Designing an antibody Fv against a SirA family protein

The starting design is an antibody Fv modelled against a SirA family protein from Pseudomonadota. Its heavy chain lies along the target's first strand and the end of a helix, while its light chain meets the same helix and an arginine-rich loop. All structures and outcomes here are computed, and none has been measured.

Target sequence: MAEYTLDARRLLCPLPVIRVQTRVAELMPGDTLRVHCTDPGALLDIPAWCRVHGHRVLESHQDAGEVSLVILIQTNEATTR

Starting design: VH: QVQLVESGGGLVQPGGSLRLSCAASGLTFRRSGMNWVRQAPGKGLEWVSVIYPNGRTNYADSVKGRFTISRHNSKNTLYLEMNSLRPEDTAVYYCARGSLNLQDGMDVWGQGTTVTVSS VL: DIQLTQSPSSLSASVGDRVTITCQASQDIYLELNWYQQKPGKAPKLLIYDADRLATGVPSRFSASGSGTDFTFTISSLQPEDIATYYCQHYDSSGGTVVTFGGGTKVEIK

Predicted starting complex, target first:
């Protein structure tokens, strides 16, 4: 199990969730991804995306104009080999 | 000490095959995006291929179908199998770690191994 | 595919000069741009990631800025050890995973 960080600050919706989608497709089930955002729409978009794709939001926090979420990756993406 | 060391370069005829290796030490190999980047003599850098922690791969259009990237996590070794080689594949081949926390920034590079494709 | 155009292709400057290099993307790439230094006979070294963030251990005379299509890399006071070719580099975080380098800018001392 590995822990990763994704900095999506300074990006407006839908870019934070698109960056999350791309990174999650490169990682393994059991890995966690901590995402840092400034667009509050990420609190809606990222959990919704996770719910549809079978990933779990472990934490979410909003403070002083910043948002962070921790995603547990639970589904395996097909390899491109 | 974080190191990548390429090997397996050499002289090969057009249409030939070659397998490059990249040995990694002092880094968490299996948790990184691992890349091959090449540089033809006197030219700029050209990205070739990447393999991610979950085994997902991608290739530059110029090598797609001819080159195969792979890795052996327990040996901390990255490979590039090159088939149907052409003179334009002549280059120094570097392996590079893409740090997933640095927006895939390649923060560790090997010294390179030279591949020459000519008659 | 994203095209990166670096300007100038080469330059000469004196020690202590401010050096500015530009990289122009063929379409909006947001902040998805890194900068590398390659000294003669050496492998490249990451200097800047995500448009303007300095990599660990990189001297503070190096900086960068930009977003969208226009990016700038600056050496505030050129040093002899900064003789190198500098490359901008893009990666596509929207799903393509295509990596592109600019053509490079060779920096020499007068």
């Amino acid at each position: 199990m590995a822990e990763y960080t994704l900095d999506a600050r300074r990006l407006l919706c839908p870019l934070p969730v698109i960056r999350v989608q791309t990174r999650v497709a490169e990682l393994m089930p059991g890995d966690t991804l901590r995402v840092h955002c400034t667009d509050p729409g990420a609190l809606l978009d990222i959990p919704a995306w996770c719910r549809v794709h079978g990933h779990r939001v472990l934490e979410s926090h909003q403070d002083a104009g910043e948002v962070s979420l921790v995603i547990l990756i639970q589904t395996n993406e097909a390899t491109t080999r | 000490q974080v190191q990548l060391v390429e090997s397996g370069g050499g002289l090969v005829q057009p249409g030939g095959s070659l397998r490059l290796s990249c040995a990694a030490s002092g880094l968490t190999f299996r948790r990184s995006g691992m890349n091959w980047v090449r540089q033809a003599p006197g030219k700029g850098l050209e990205w070739v291929s990447v393999i991610y922690p979950n085994g997902r791969t991608n290739y530059a259009d110029s090598v797609k179908g001819r080159f195969t990237i792979s890795r052996h996590n327990s040996k901390n070794t990255l490979y590039l199998e090159m088939n149907s080689l052409r003179p334009e594949d002549t280059a120094v081949y570097y392996c590079a770690r893409g740090s997933l926390n640095l927006q895939d920034g390649m923060d560790v590079w090997g010294q390179g191994t030279t591949v020459t494709v000519s008659s | 595919d994203i095209q990166l155009t670096q300007s100038p292709s080469s330059l000469s400057a004196s020690v202590g000069d401010r050096v500015t290099i530009t990289c122009q993307a063929s379409q909006d790439i947001y902040l998805e741009l890194n900068w590398y230094q390659q000294k003669p006979g050496k492998a490249p070294k990451l200097l800047i990631y995500d448009a303007d963030r300095l990599a660990t251990g990189v001297p503070s005379r190096f900086s960068a800025s930009g977003s969208g299509t226009d990016f700038t890399f600056t050496i505030s006071s050129l040093q002899p050890e900064d003789i190198a070719t500098y490359y901008c580099q893009h990666y596509d975080s929207s799903g393509g995973t295509v990596v592109t380098f600019g053509g490079g800018t060779k920096v020499e001392i007068k």

Binder residues carry H: for heavy or L: for light, and unprefixed residues are the target's. Numbering is sequential along each chain and follows no antibody scheme. Acidic binder residues face the target's arginines: L:Asp50 pairs with Arg10 and Arg19, L:Asp52 with Arg10, and H:Asp104 with Arg23. H:Asn54 hydrogen-bonds to the backbone from Ala25 to Leu27. Each variant is made from, and compared with, the best design so far.

The first variant is H:Q103E/L:D52A/L:S94D. H:Gln103 hydrogen-bonds to Arg19 and the Asp7 backbone, L:Asp52 pairs with Arg10, and L:Ser94 grazes Ile18 and Thr22. Predicted affinity falls sharply, and no reliable pose emerges. Glutamate lacks glutamine's hydrogen-bond donor and may repel Asp7, although any of the three mutations could be responsible.

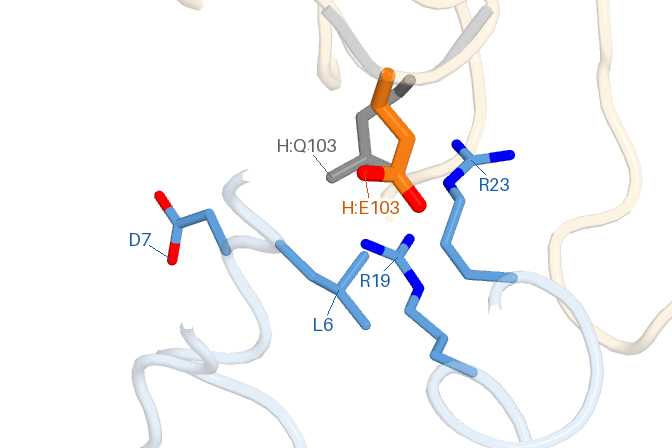
H:Q103E is overlaid on the earlier pose near Asp7 and Arg19, with the old side chain gray, the new one orange and target residues blue. Throughout, dashed lines are the polar contacts of just the one model drawn; the text counts only contacts that most of the models share.

L:D52T/L:S93T changes that same partner of Arg10 and a serine whose backbone bonds to Thr22. The calculation disfavors the pair. L:Thr93 adds packing against Thr22, but L:Thr52 offers Arg10 only a hydrogen bond, and H:Arg31 loses its bonds to Met1 and Tyr4. Together these losses may outweigh the gain.

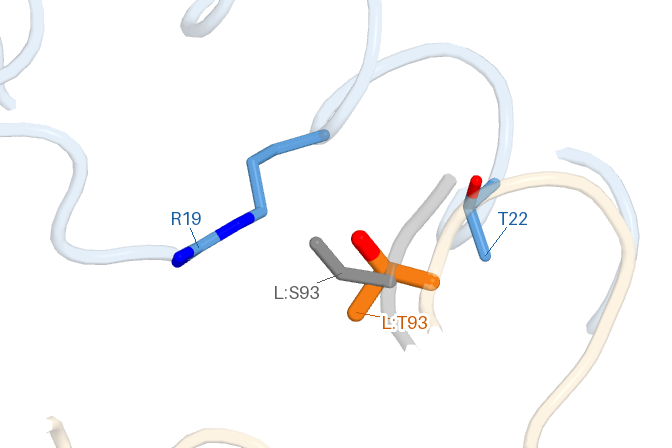
L:S93T is shown beside Arg19 and Thr22.

L:D50Q neutralizes the aspartate that bridges Arg10 and Arg19. It is predicted to impair binding. Glutamine keeps the backbone bond to Arg10 and adds a bond to the Asp7 backbone, but both salt bridges disappear, suggesting that charge matters here.

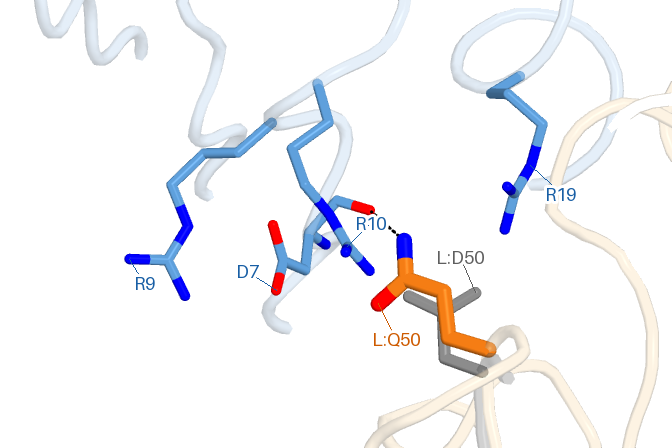
L:D50Q is shown among Asp7, Arg9, Arg10 and Arg19.

H:T57P replaces a threonine that only brushes Arg81. Predicted affinity is essentially unchanged, and the mutation is not kept. Proline makes no lasting target contact, as might be expected at a peripheral position.

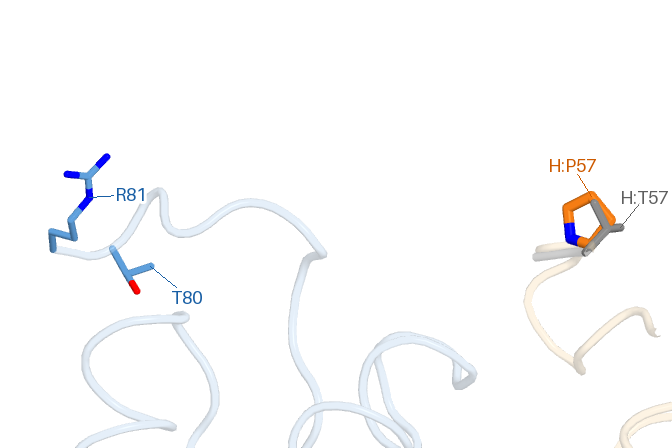
H:T57P is shown near Thr80 and Arg81.

H:T57G/H:L100A/H:N101R alters that threonine along with two CDR-H3 residues. H:Leu100 rests against Tyr4 and Arg23, and H:Asn101 bonds to the Thr5 backbone. The variant badly underperforms in silico and cannot be placed with confidence. Alanine probably gives up packing, and arginine may fit poorly against the strand, but their effects cannot be separated.

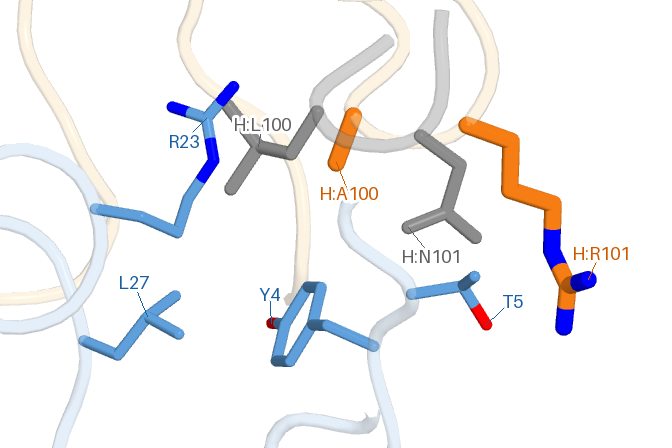
H:L100A/H:N101R is overlaid on the earlier pose near Tyr4, Thr5 and Arg23.

L:S93E puts an acid where serine's backbone bonds to Thr22. Predicted affinity falls. Glutamate forms a salt bridge with Arg19, and the Thr22 bond is lost. Arg19 already has an acidic partner, so another may not repay the cost of stripping water from a carboxylate.

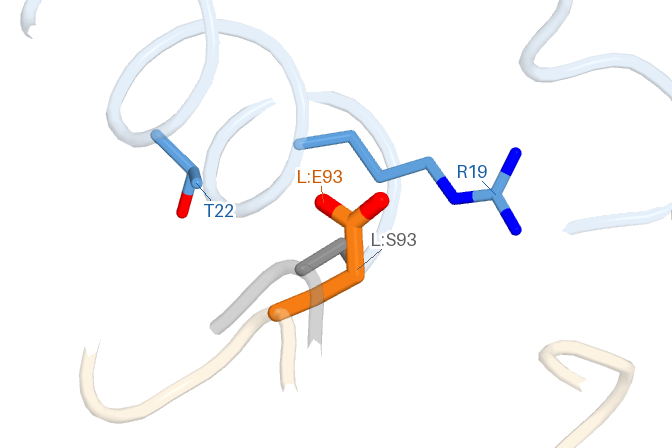
L:S93E is shown with Arg19 and Thr22.

H:R56K exchanges one basic residue for another at a position skimming Ala25 and Glu77. The calculation favors it, and it becomes the best design so far. Lysine lies just within reach of Ala25 and Glu26, contacts too slight to explain the gain.

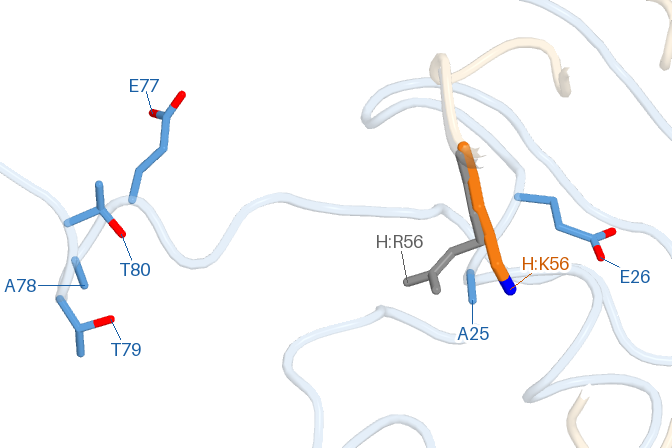
H:R56K is shown near Ala25, Glu26 and Glu77.

In L:Y30H/L:E32D, the original tyrosine lies against Leu15, and the glutamate both leans on Arg19 and pairs with its charge. Predicted affinity rises, and both mutations carry forward. Histidine keeps the Leu15 contact and aspartate the salt bridge, while L:Leu31 gains packing with Leu11 and H:Arg31 with Tyr4. The smaller side chains may let CDR-L1 settle closer.

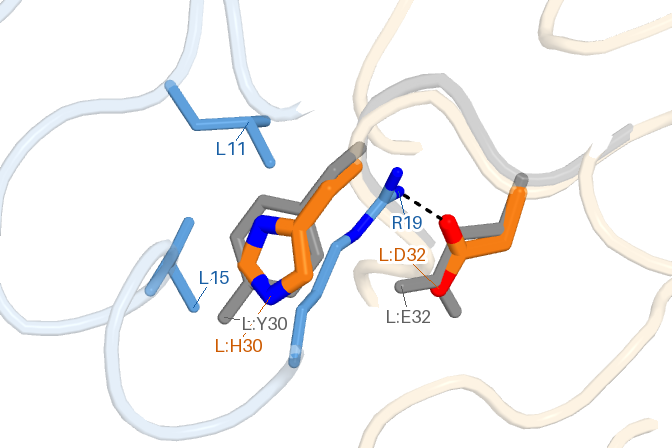
L:Y30H/L:E32D is shown with Leu11, Leu15 and Arg19.

Next is H:P53Y/H:L100H/L:G95N. The proline lightly contacts Tyr4 and Glu26 through Met28, the leucine meets Tyr4 and Arg23, and the glycine backbone bonds to Thr22. The variant is predicted to impair binding severely. Histidine preserves leucine's contacts, but L:Asn95 leaves the target and H:Tyr53 only grazes Met28. H:Asn54 loses its Glu26 backbone bond and Leu27 packing. New bonds from H:Arg30 and H:Tyr52 apparently cannot make up for a loosened hold on the helix.

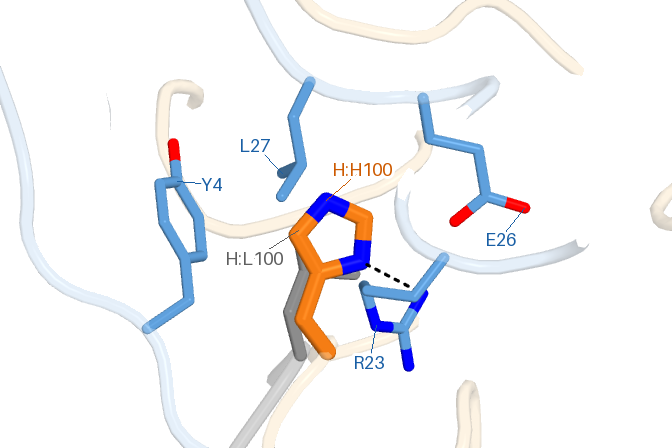
H:L100H is shown among Tyr4, Arg23, Glu26 and Leu27.

L:L31I/L:R53N/L:S93F spans all three light-chain CDRs. The leucine contacts Arg10 and Leu11, the arginine pairs with Asp7 close to Arg9 and Arg10, and the serine now bonds to Arg19 as well as Thr22. Predicted affinity holds about level, so the set is not adopted. Phenylalanine spreads across Arg19, Thr22 and Arg23, perhaps offsetting the loss of salt bridges from L:Arg53 to Asp7 and L:Asp50 to Arg19.

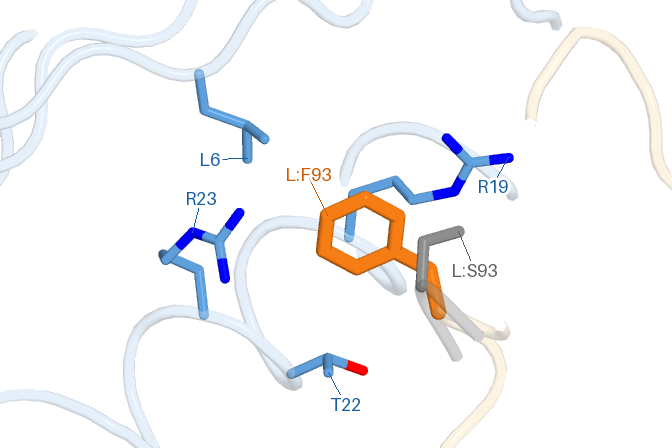
L:S93F is shown with Arg19, Thr22 and Arg23.

H:P53H/H:N101L/L:G95L replaces the proline near Leu27, the asparagine bonded to Thr5 and the glycine bonded to Thr22. It is strongly disfavored by the calculation, and its pose is uncertain. A leucine side chain cannot bond to Thr5, and removing proline and glycine may reshape two loops.

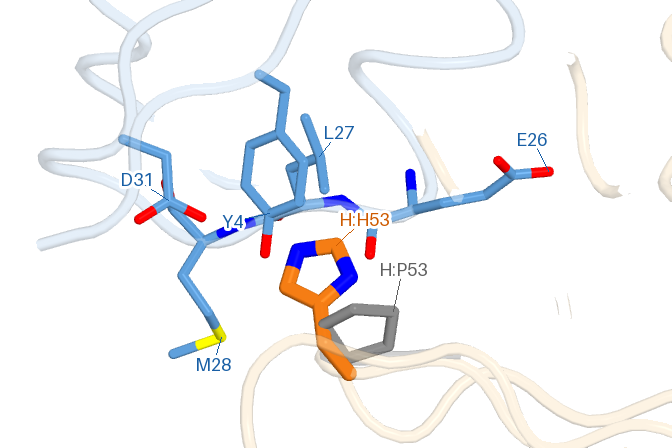
H:P53H is overlaid on the earlier pose near Tyr4, Glu26, Leu27 and Met28.

H:N101D/L:D52Q/L:D92S changes the partners of Thr5 and Arg10, plus an aspartate at the edge of Thr22. This variant outperforms in silico and becomes the best design so far. H:Asp101 retains the Thr5 contacts, L:Gln52 hydrogen-bonds to Arg10 in place of the salt bridge, and L:Ser92 stays marginal. These contacts offer no clear reason for the improvement.

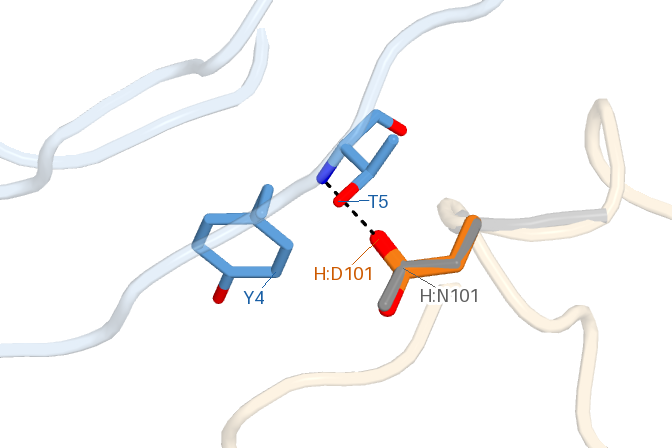
H:N101D is shown beside Tyr4 and Thr5.

H:Y52S removes an aromatic ring that rests on Glu26. Predicted affinity falls steeply. Serine still touches Glu26, and L:Thr97 gains a bond to it, but L:Ser93 loses Arg19 and L:Gly95 loses its Thr22 bond. The ring probably helps position the helix against CDR-L3, so its influence extends to the other chain.

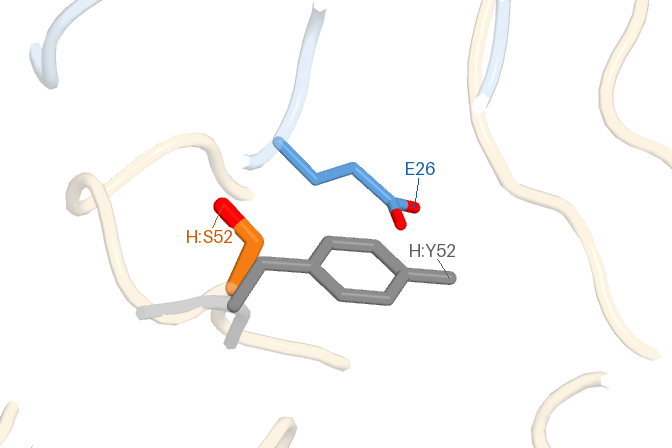
H:Y52S is shown with Glu26.

L:L31I/L:R53N/L:S93F is tried again on the updated design, where the leucine touches Leu11, the arginine pairs with Asp7, and the serine bonds to Arg19 and Thr22. This time it underperforms in silico. Phenylalanine packs as before, but L:Asn53 has no stable contact and L:Gly95 loses its Thr22 bond. The effect of a set of mutations seems to depend on the surrounding sequence.

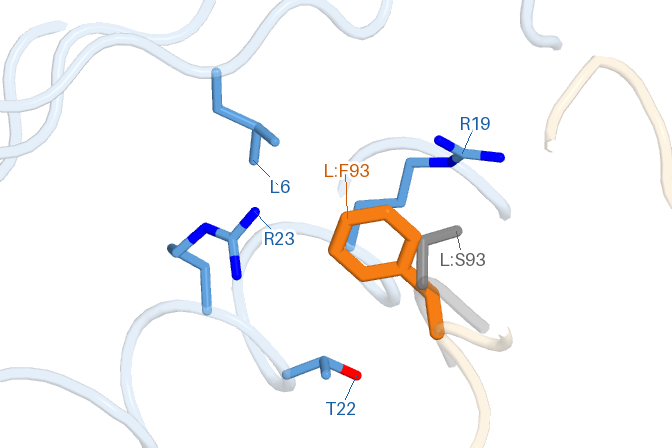
L:S93F is shown among Leu6, Arg19, Thr22 and Arg23.

In H:R31N/L:H30D/L:D32Q, the arginine runs along Ala2, Glu3 and Tyr4, the histidine covers Leu15, and the aspartate pairs with Arg19. The calculation heavily disfavors the variant. H:Asn31 reaches only Tyr4. L:Asp30 takes over the Arg19 salt bridge and H:Gln103 gains a bond there, but L:Gln32 hardly reaches Arg19 and L:Ser93 lets go of it. Both the shorter hold on the strand and this rearrangement may contribute.

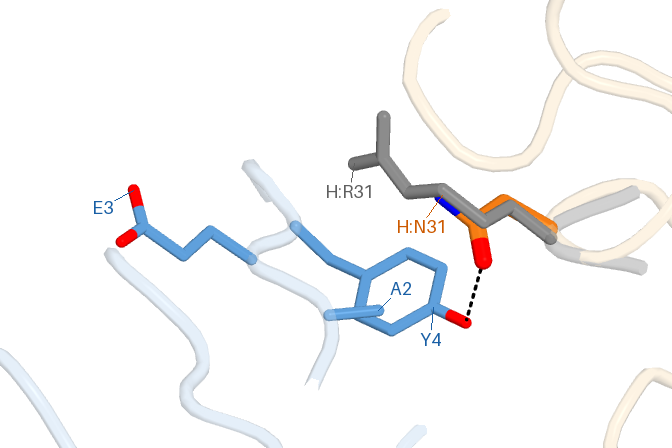
H:R31N is shown along Ala2, Glu3 and Tyr4.

H:S32D/L:Q52D/L:S93L changes a serine with no stable target contact, the glutamine bonded to Arg10, and the serine bonded to Arg19 and Thr22. It is predicted to improve binding, and all three mutations are kept. L:Asp52 restores the Arg10 salt bridge, L:Leu93 lies against Arg19 without serine's hydrogen bonds, and H:Asp32 stays out of contact. Charge pairing and nonpolar packing may both help, though neither is tested alone.

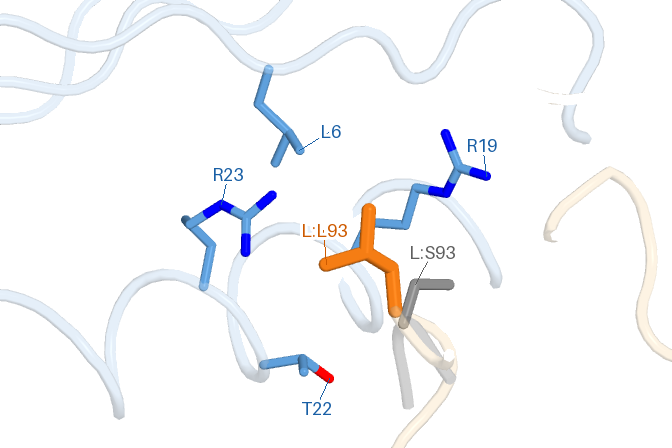
L:S93L is shown near Arg19, Thr22 and Arg23.

H:K56R restores arginine where lysine grazes Ala25. Predicted affinity scarcely moves, so lysine stays. Arginine sits more fully against Ala25 to no evident benefit, and the earlier advantage of lysine appears to depend on context.

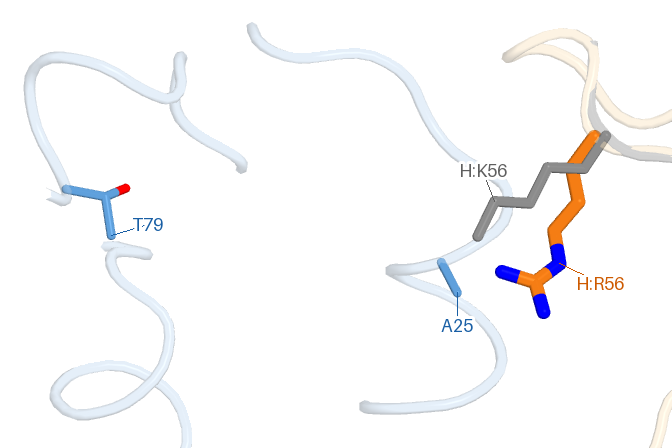
H:K56R is shown with Ala25 and Thr79.

The best design overall carries H:S32D/H:R56K/H:N101D and L:Y30H/L:E32D/L:D92S/L:S93L. It far outperforms the starting design in silico, and its interface is predicted with confidence.

Final design: VH: QVQLVESGGGLVQPGGSLRLSCAASGLTFRRDGMNWVRQAPGKGLEWVSVIYPNGKTNYADSVKGRFTISRHNSKNTLYLEMNSLRPEDTAVYYCARGSLDLQDGMDVWGQGTTVTVSS VL: DIQLTQSPSSLSASVGDRVTITCQASQDIHLDLNWYQQKPGKAPKLLIYDADRLATGVPSRFSASGSGTDFTFTISSLQPEDIATYYCQHYSLSGGTVVTFGGGTKVEIK

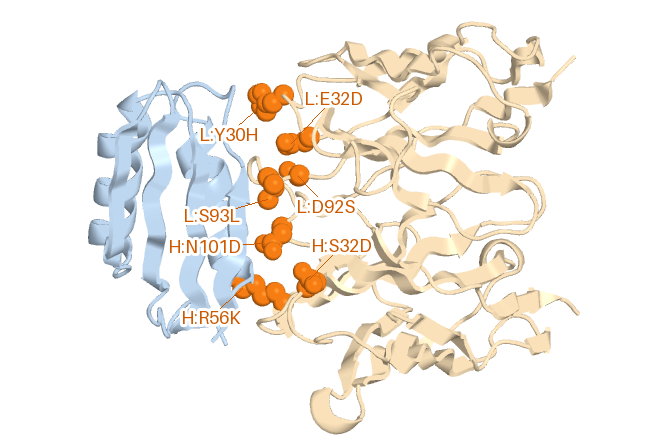
The final complex is shown with the target pale blue, the binder pale orange and side chains that differ from the start as orange spheres.

Against this target, the predictions favor aspartates facing the arginines: L:Asp32 and L:Asp50 at Arg19, L:Asp52 at Arg10, and the unvaried H:Asp104 at Arg23. The evidence for charge is clearest at L:Asp50, whereas L:Asp52 gives way to glutamine in one favored combination. Along the strand, they favor the long H:Arg31, the nonpolar H:Leu100, a short polar residue such as H:Asp101, and H:Gln103 and L:Arg53 at Asp7. Around the helix, they favor the ring of H:Tyr52, the backbone bonds of H:Asn54, the loop-shaping H:Pro53 and L:Gly95, and medium-sized packing groups such as L:His30 and L:Leu93. Many of these preferences rest on combined mutations or on contacts alone.

The calculations argue against shrinking H:Tyr52 to serine, neutralizing L:Asp50, or adding another acid beside Arg19 through L:S93E. They also disfavor sets that put larger residues in place of both H:Pro53 and L:Gly95.